Mutations in a nanobody against a Dyadobacter lipocalin-like protein

The target is a lipocalin-like domain-containing protein from Dyadobacter.

Target sequence: MKVRTLRVAFITIFAGACGHDKECVPPPLADQIIGNWNAELVSEHSTPQEITFEKNGDFKESRGLLFGTYLKSEDYWKVENDSLYVEGELSNGTQVKYQFSIMSRSCNEILFDLEGADTLKLIKK

Starting nanobody, numbered sequentially along the chain: DVQLVESGGGLVQAGGSLRLSCAASGFTFSSYFMYWGRQAPGKGREWVSGITRGGGAIAYASSVKGRFTISRDNAKNTLYLQMNNLKPEDTALYYCVKAEKTRILDLGTISDNDYWGQGTQVTVSS

Predicted structure:
């Protein structure tokens, strides 16, 4: 049904129906990325994990997708020129910096390229 | 045959800088993670820094963080290590390494199947 005449009223309601990407334009990456995501590295067939990009630049991960587990570390992120940078420390003390480039982006999903060798997939929680 | 030829070593005073280069041939350079390793007199080999195929991730041992910068130029098949604020503890034979591993979480680990060049000497006087 393409003729949407009207109005505001109930259909609005359609509002309840649904949240489909064809009506959604994502905000700039630096704003969109803030929050909680289910994340995986596609080539590793990993179980999805929660990761969080905090507004203050802190990065958190629940099961060590990018930096491993078991030590508290202060990991950080930023967006610059439509690239996502994440830096932190592996559990053996090694310092790592990642640079991810956008492959695709919708309101609910972002795919990032890691050097063409892997894909970081983020699904909005 | 794989060849890794390191250069740029030398004698420098503490606080000084050196830039190492590694010319690679005999393999598709851009398809491999590359490392710098080092071996001080009387000690075992130590992983120093690593870089992924296109440079999308880079990593450093805690002992050199903030002082050393790894980079690569895939068009020239060359790996680099910029070393700043050098300390006597940095004195070692420095090696270019073609890495066997392909996972970023394995950075910092030396593998028996990594290929090491012949090395370039760095000597830091106090």
């Amino acid at each position: 049904m393409k003729v949407r005449t009207l109005r505001v009223a109930f259909i609005t309601i359609f509002a309840g129906a649904c949240g489909h990407d064809k009506e959604c334009v994502p905000p700039p990456l630096a704003d969109q990325i803030i929050g909680n995501w289910n994340a995986e590295l596609v080539s590793e067939h990993s179980t999805p994990q929660e990761i969080t990009f905090e507004k203050n630049g802190d990065f958190k991960e629940s099961r060590g997708l990018l930096f491993g587990t078991y030590l508290k570390s202060e990991d950080y992120w930023k967006v610059e020129n439509d690239s996502l940078y994440v830096e932190g420390e592996l559990s053996n003390g090694t310092q790592v910096k990642y640079q991810f480039s956008i492959m695709s982006r919708s309101c609910n999903e972002i795919l990032f390229d890691l050097e063409g060798a892997d894909t970081l997939k983020l699904i909005k929680k | 045959d794989v060849q890794l030829v390191e250069s740029g070593g030398g004698l420098v005073q503490a606080g000084g800088s050196l830039r190492l280069s590694c010319a690679a041939s005999g393999f598709t350079f851009s398809s491999y993670f590359m490392y710098w390793g080092r071996q001080a007199p009387g000690k075992g080999r130590e992983w120093v820094s690593g870089i992924t195929r296109g440079g999308g991730a880079i990593a450093y041992a805690s002992s050199v963080k903030g002082r050393f910068t790894i980079s690569r130029d895939n068009a020239k098949n060359t790996l680099y290590l910029q070393m700043n604020n050098l300390k006597p503890e940095d004195t070692a034979l420095y090696y270019c390494v073609k890495a066997e591993k392909t996972r970023i979480l394995d950075l910092g680990t030396i593998s028996d199947n990594d290929y090491w060049g012949q090395g370039t000497q760095v000597t830091v006087s106090s």

All structures and outcomes are computed rather than measured, with each effect judged by comparing the scores of predicted interfaces.

The first variant is I58V/I104R. In the starting binder, Ile58 of CDR2 lies against target Lys97 and shares a backbone hydrogen bond with it, while Ile104 of CDR3 rests on target Tyr98. The variant is predicted to bind far worse, and the starting design remains the incumbent. No reliable complex emerges. Putting a charge in place of a nonpolar contact could be costly, but the two mutations cannot be separated here.

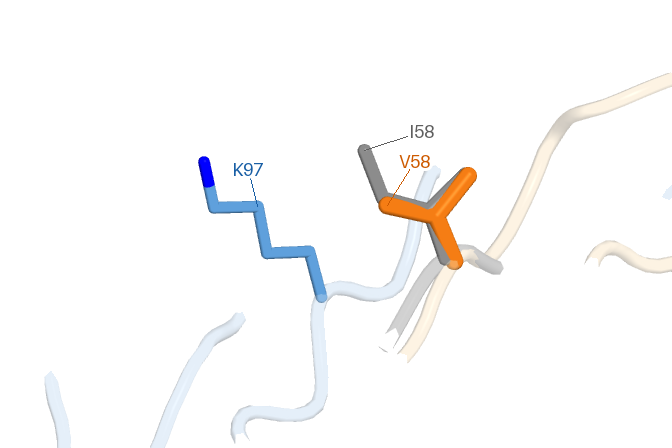
I58V beside target Lys97, with the old side chain gray, the new one orange and target residues blue. The close-ups each come from a single predicted structure, whose polar contacts are dashed; only those that persist from model to model count as bonds in the text.

In G56S/L105I, the binder residues replaced are Gly56 of CDR2, whose backbone bonds to that of target Gln99, and Leu105 of CDR3, which contacts target Phe67. Computed binding goes down sharply. Ser56 keeps the backbone bond and reaches target Leu114 and Glu115, but Ile105 leaves Phe67 and only grazes Leu90. The lost aromatic contact is the more evident suspect.

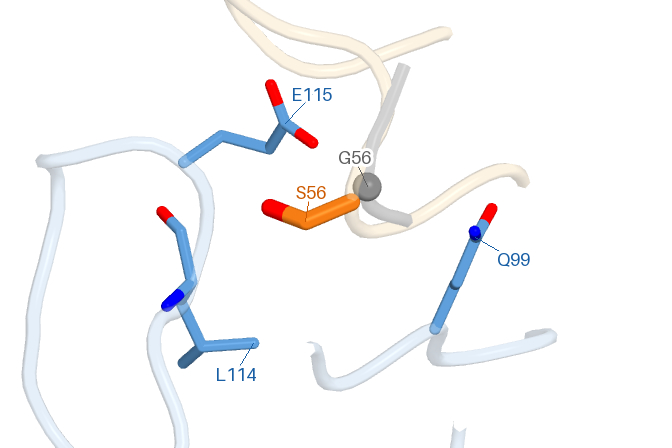
G56S with target Gln99, Leu114 and Glu115.

L105Y alone exchanges the same leucine, the partner of target Phe67, for tyrosine. This variant is far inferior by the score. The new ring only brushes target Glu44, Leu65 and Leu90, so in this setting it apparently surrenders a nonpolar contact without finding a substitute.

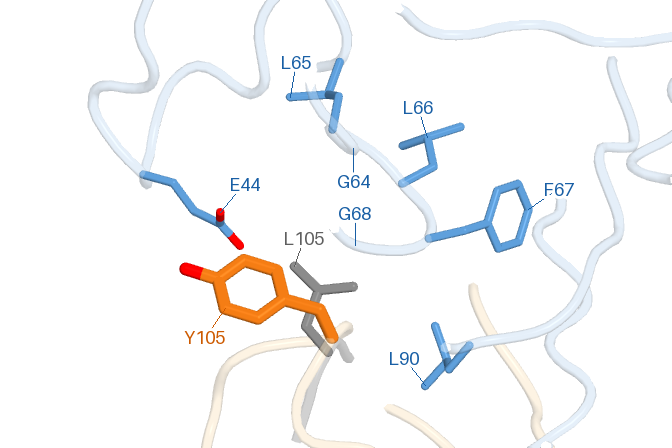
L105Y among target Glu44, Gly64 to Gly68, and Leu90.

G56R/I104N alters the binder glycine bonded to target Gln99 and the isoleucine resting on target Tyr98. It ranks far worse, and the model cannot place the nanobody with confidence. Both polar replacements of Ile104 have now accompanied a large drop, which hints that Tyr98 prefers a nonpolar neighbor, although neither was made alone.

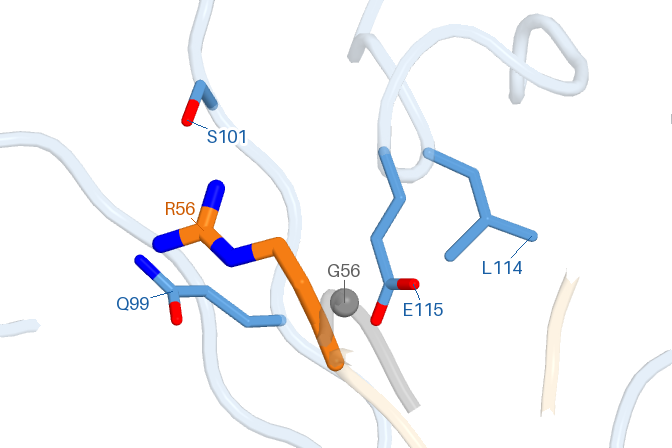
G56R with target Gln99, Ser101, Leu114 and Glu115.

L107N changes a CDR3 leucine that forms a backbone hydrogen bond with target Asn92. The mutation is predicted to destabilize the complex severely, leaving no dependable binding geometry. Asparagine could make the same backbone bond, so that contact does not explain the result. The leucine side chain may help hold the loop in shape.

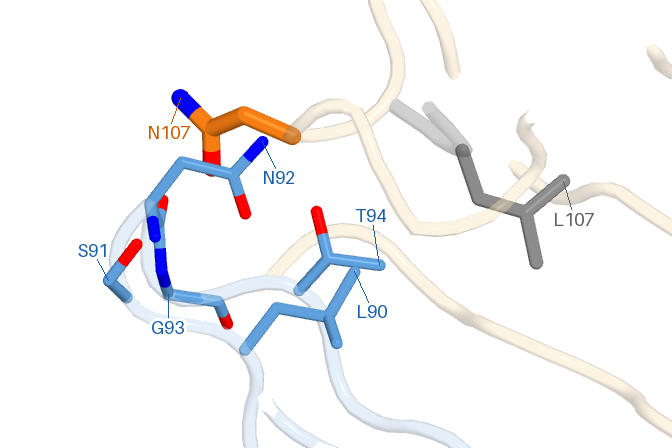
L107N, laid onto the earlier design's pose, near target Leu90 to Thr94.

G56M/A57V enlarges adjacent CDR2 residues, the glycine paired with target Gln99 and an alanine touching target Tyr98. The pair is superior by the score and becomes the incumbent. Met56 keeps the backbone bond and lies against Gln99 and Glu115, while Val57 contacts Tyr98 and Leu114. Both, along with binder Gly54, gain backbone hydrogen bonds to target Glu115, though binder Leu107 loses its bond to Asn92. The larger side chains probably fill space beside the target's strand and settle CDR2 against Glu115.

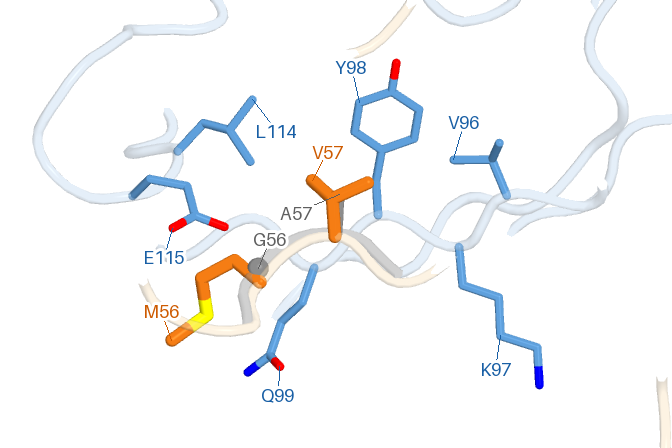
G56M/A57V with target Val96 to Gln99, Leu114 and Glu115.

On this new background, G55R/L105I replaces a CDR2 glycine that just reaches target Glu115 and the leucine that meets target Phe67. The variant is predicted to bind worse. Arg55 only skims Gln99 and Glu115, forming no salt bridge, and binder Met56 shifts from Gln99 toward Leu114. Ile105 again trades Phe67 for a faint contact with Leu90, suggesting that its branched shape fits poorly.

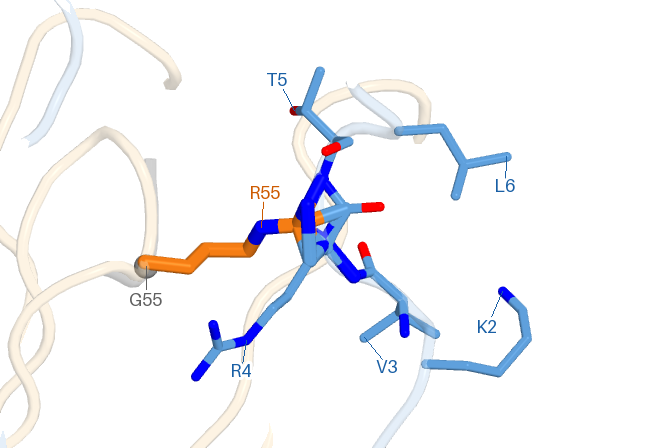
G55R, with the old binder laid onto the new pose and target Lys2 to Leu6 drawn.

L105Y/L107F places two aromatic residues in CDR3. In the incumbent, Leu105 touches target Phe67, and Leu107 has no lasting target contact. Computed binding goes up, and both mutations are carried forward. Tyr105 hydrogen-bonds to the backbone of target Gly64 and Leu65 and nestles against Leu65, Phe67 and Gly68, while Phe107 restores the backbone bond to Asn92. Binder Lys65 gains a salt bridge to target Glu87 and Met56 moves from Gln99 to Leu114, but Val57 loses its bond to Glu115 and Ile104 a contact with Leu114. Since L105Y alone fared badly in the starting design, the tyrosine seems to need Phe107, the altered CDR2, or both.

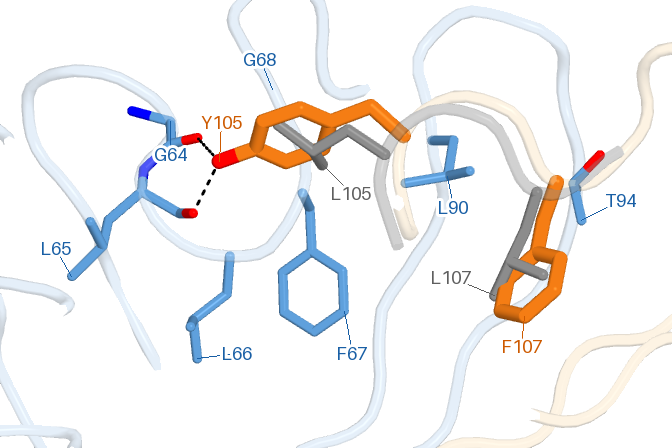
L105Y/L107F with target Gly64 to Gly68, Leu90 and Thr94.

V57T/Y105G puts a hydroxyl on the binder side chain touching target Tyr98 and removes the ring lying along target Leu65, Phe67 and Gly68. It ranks far below the incumbent, with no trustworthy placement of the binder. Glycine gives up the tyrosine's contacts and may loosen CDR3, though the more polar threonine could share the blame.

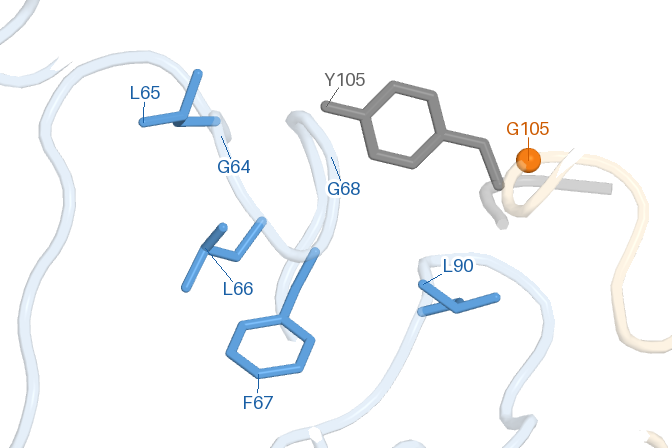
Y105G, laid onto the earlier design's pose, beside target Gly64 to Gly68 and Leu90.

Y105S/G108R replaces that same tyrosine together with a CDR3 glycine in slight contact with target Asn92 and Thr94. The predicted complex is greatly destabilized, and its arrangement is uncertain. Serine has a hydroxyl but lacks tyrosine's reach and nonpolar surface, and arginine may crowd the space that glycine left open. Either could account for the drop.

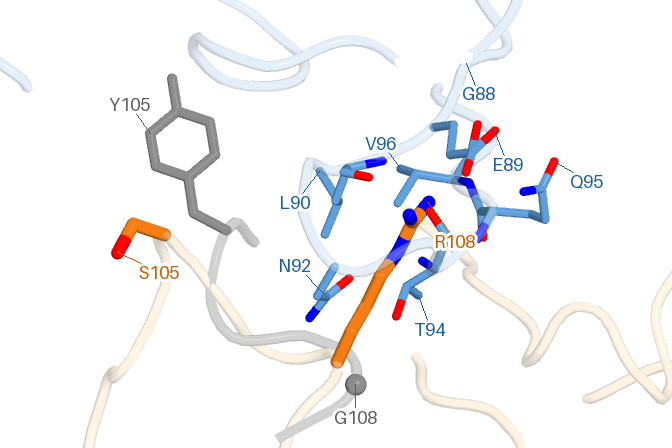
Y105S/G108R, laid onto the earlier design's pose, near target Gly88 to Leu90, Asn92 and Thr94 to Val96.

F107P substitutes proline for the binder phenylalanine whose backbone bonds to target Asn92. The variant is predicted to bind much worse, and no convincing complex is found. Proline has no amide hydrogen to donate and restricts the backbone, so it may disrupt both the bond and the loop's shape, besides removing a large nonpolar side chain.

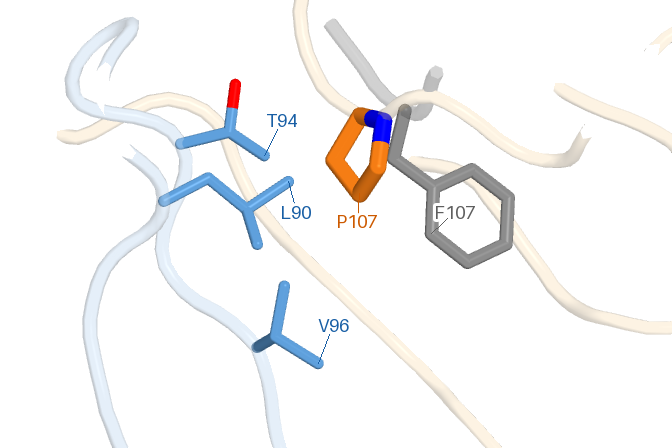
F107P, laid onto the earlier design's pose, with target Leu90, Thr94 and Val96.

G54R adds a side chain to a CDR2 glycine that has a backbone hydrogen bond to target Glu115. The mutation is predicted to stabilize the complex, and the variant takes over as incumbent. Arg54 retains the bond, lies along Glu115 and forms a salt bridge with target Asp113, while binder Thr52 also closes on Glu115. A long, positive side chain plausibly suits this acidic patch, and here the gain belongs to a single mutation.

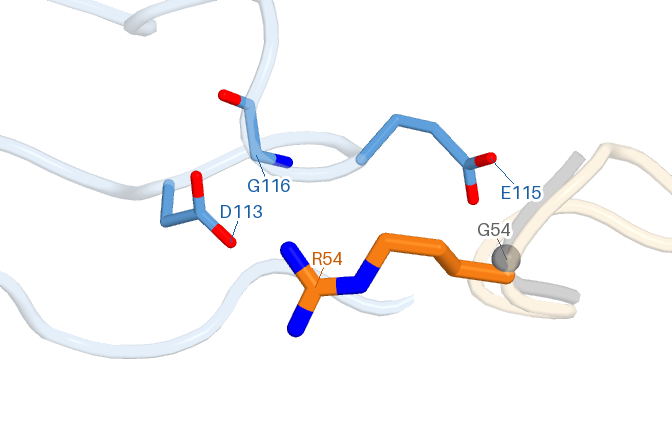
G54R with target Asp113, Glu115 and Gly116.

M56G restores the starting glycine, removing a binder methionine that now contacts target Phe100, Asp113, Leu114 and Glu115. Computed binding goes down. The backbone bonds to Gln99 and Glu115 survive while the close packing disappears, which implies that the side chain contributes in its own right.

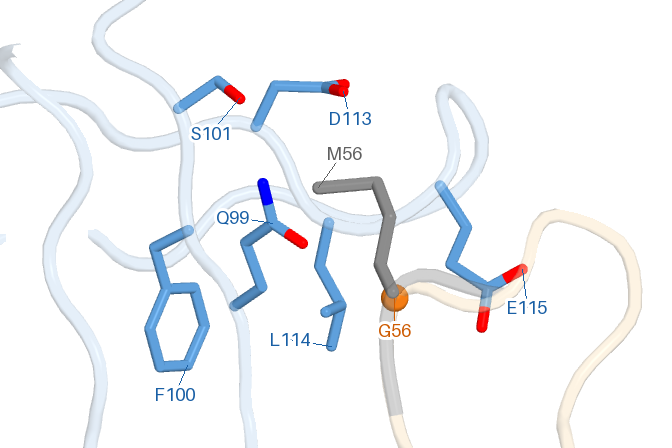
M56G with target Gln99 to Ser101 and Asp113 to Glu115.

R53H/I58V changes two CDR2 residues: Arg53 has a backbone bond to target Glu115, and Ile58 both bonds to and leans on target Lys97. The variant ranks about level with the incumbent and is not adopted. His53 and Val58 preserve all these contacts, as might be expected where the backbone does much of the work. This tolerance of valine points to I104R as the likelier cause of the first variant's drop, although the background differs.

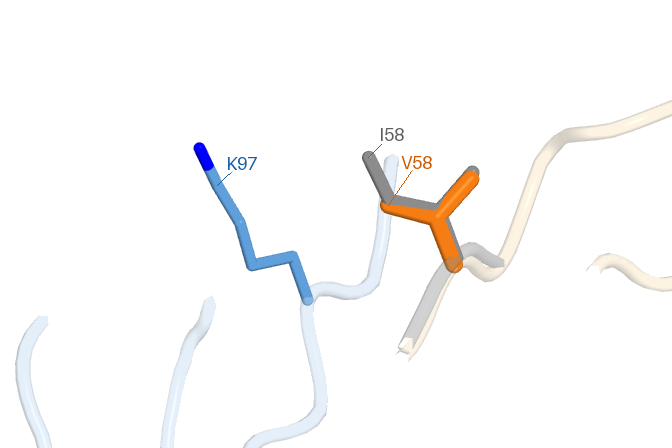
I58V beside target Lys97.

T52S removes a methyl group from a CDR2 threonine that hydrogen-bonds to target Glu115 and sits against it. Predicted binding is essentially unchanged, and Thr52 stays. Serine keeps the hydrogen bond without the packing, so the methyl group appears dispensable.

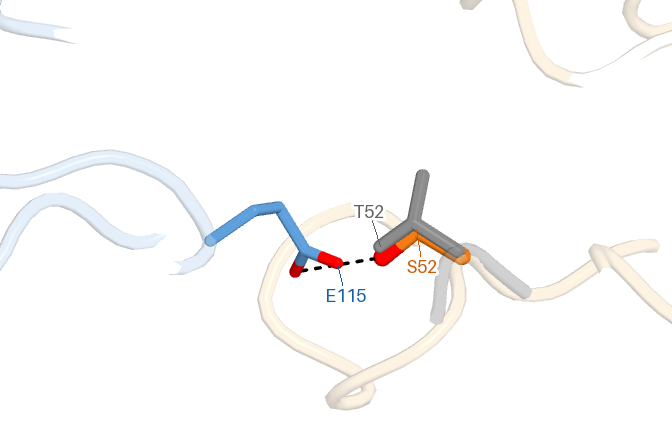
T52S beside target Glu115.

G55R is now made alone, at the binder glycine on the fringe of target Glu115. It is inferior by the score. Arg55 makes only the same marginal contact, so the contacts offer no explanation. Glycine may permit a turn conformation that arginine strains, and being near an acidic residue is evidently not enough to make a positive charge useful.

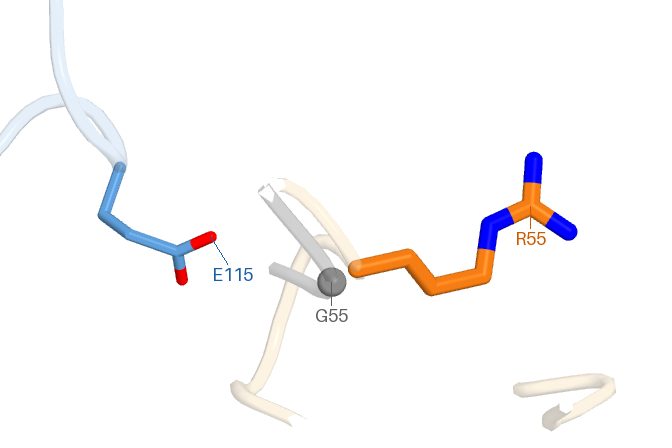
G55R beside target Glu115.

I58E/F107S replaces the binder isoleucine lying against target Lys97 and the phenylalanine bonded through its backbone to target Asn92. The variant ranks worse. Both positions keep their backbone bonds, but Glu58 loses the packing against Lys97 without forming a salt bridge, and binder Ala59 loses contact with target Val96. Reduced nonpolar surface at either position could be responsible.

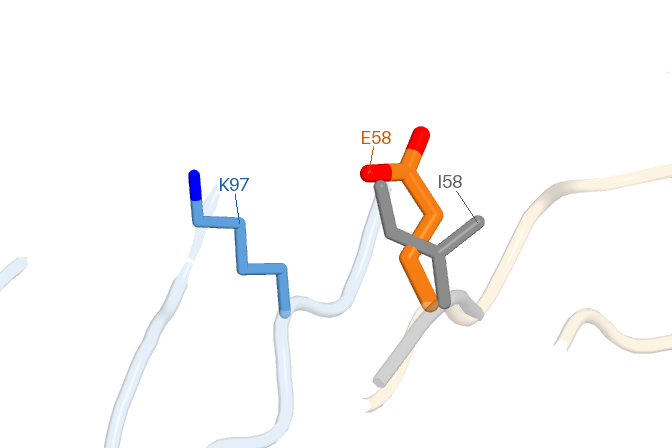
I58E beside target Lys97.

M56E/T109Q changes the binder methionine spanning target Phe100 and Asp113 to Glu115, along with a CDR3 threonine that grazes target Asn92. Computed binding holds about steady, and the incumbent stays. Gln109 remains peripheral. Glu56 keeps the backbone bonds, still lies against Glu115 and adds a hydrogen bond to its backbone, but brings negative charge close to Asp113 and Glu115. The added bond may offset the repulsion and the reduced packing.

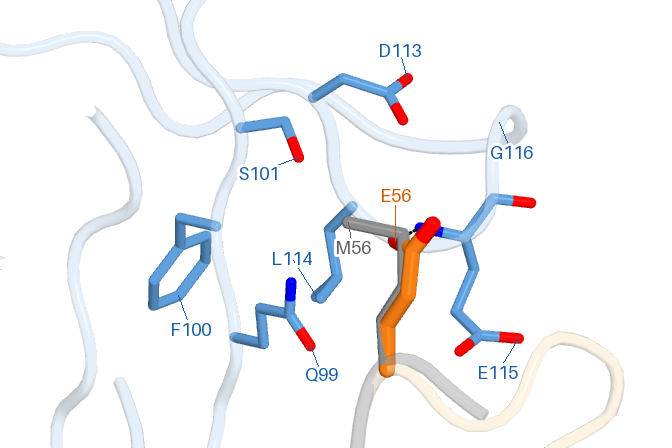
M56E with target Gln99 to Ser101 and Asp113 to Gly116.

The best design overall is the last incumbent, G54R/G56M/A57V/L105Y/L107F. It ranks far better than the starting nanobody, and its interface is predicted with confidence.

Final sequence: DVQLVESGGGLVQAGGSLRLSCAASGFTFSSYFMYWGRQAPGKGREWVSGITRRGMVIAYASSVKGRFTISRDNAKNTLYLQMNNLKPEDTALYYCVKAEKTRIYDFGTISDNDYWGQGTQVTVSS

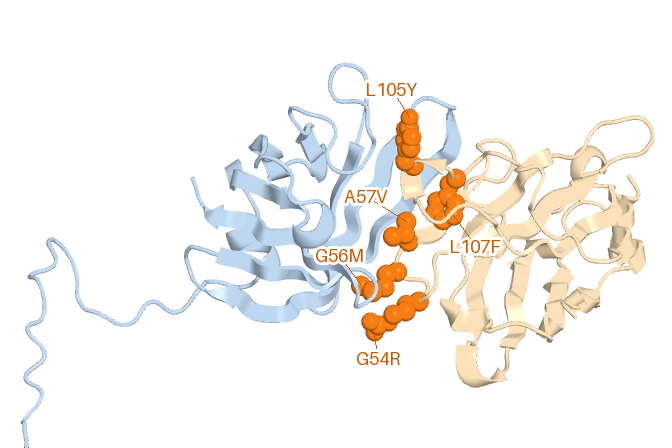
The whole final complex, with the target pale blue, the binder pale orange and the side chains that differ from the start as orange spheres.

The predictions favor a binder that runs alongside the target strand from Gln95 to Gln99. Binder Met56, Ile58 and Tyr60 pair their backbones with target Gln99, Lys97 and Gln95. Around this pairing, binder Trp47 covers target Thr94, Lys65 meets Gln95, Ala59 meets Val96, and Val57 and Ile104 rest on Tyr98. Nonpolar side chains appear preferable at binder positions 57, 58 and 104, with either isoleucine or valine serving at 58, although the evidence comes from paired mutations.

At the target's acidic patch of Asp113 and Glu115, the predictions favor arginine at binder position 54, a small hydroxyl-bearing residue at 52 and glycine at 55. Position 53 acts through its backbone and tolerates histidine. Position 56 does better with a long side chain than with none, and glutamate appears tolerated there as well as methionine.

In CDR3, the favored combination is Tyr105 with Phe107, which holds a backbone bond to target Asn92. The tyrosine's value depends on context, and its contacts around target Phe67 are not among the steady ones in the final model. The changes to avoid, by these predictions, are arginine at binder position 55, asparagine or proline at 107 and, less certainly, polar residues at 104 and isoleucine, glycine or serine at 105.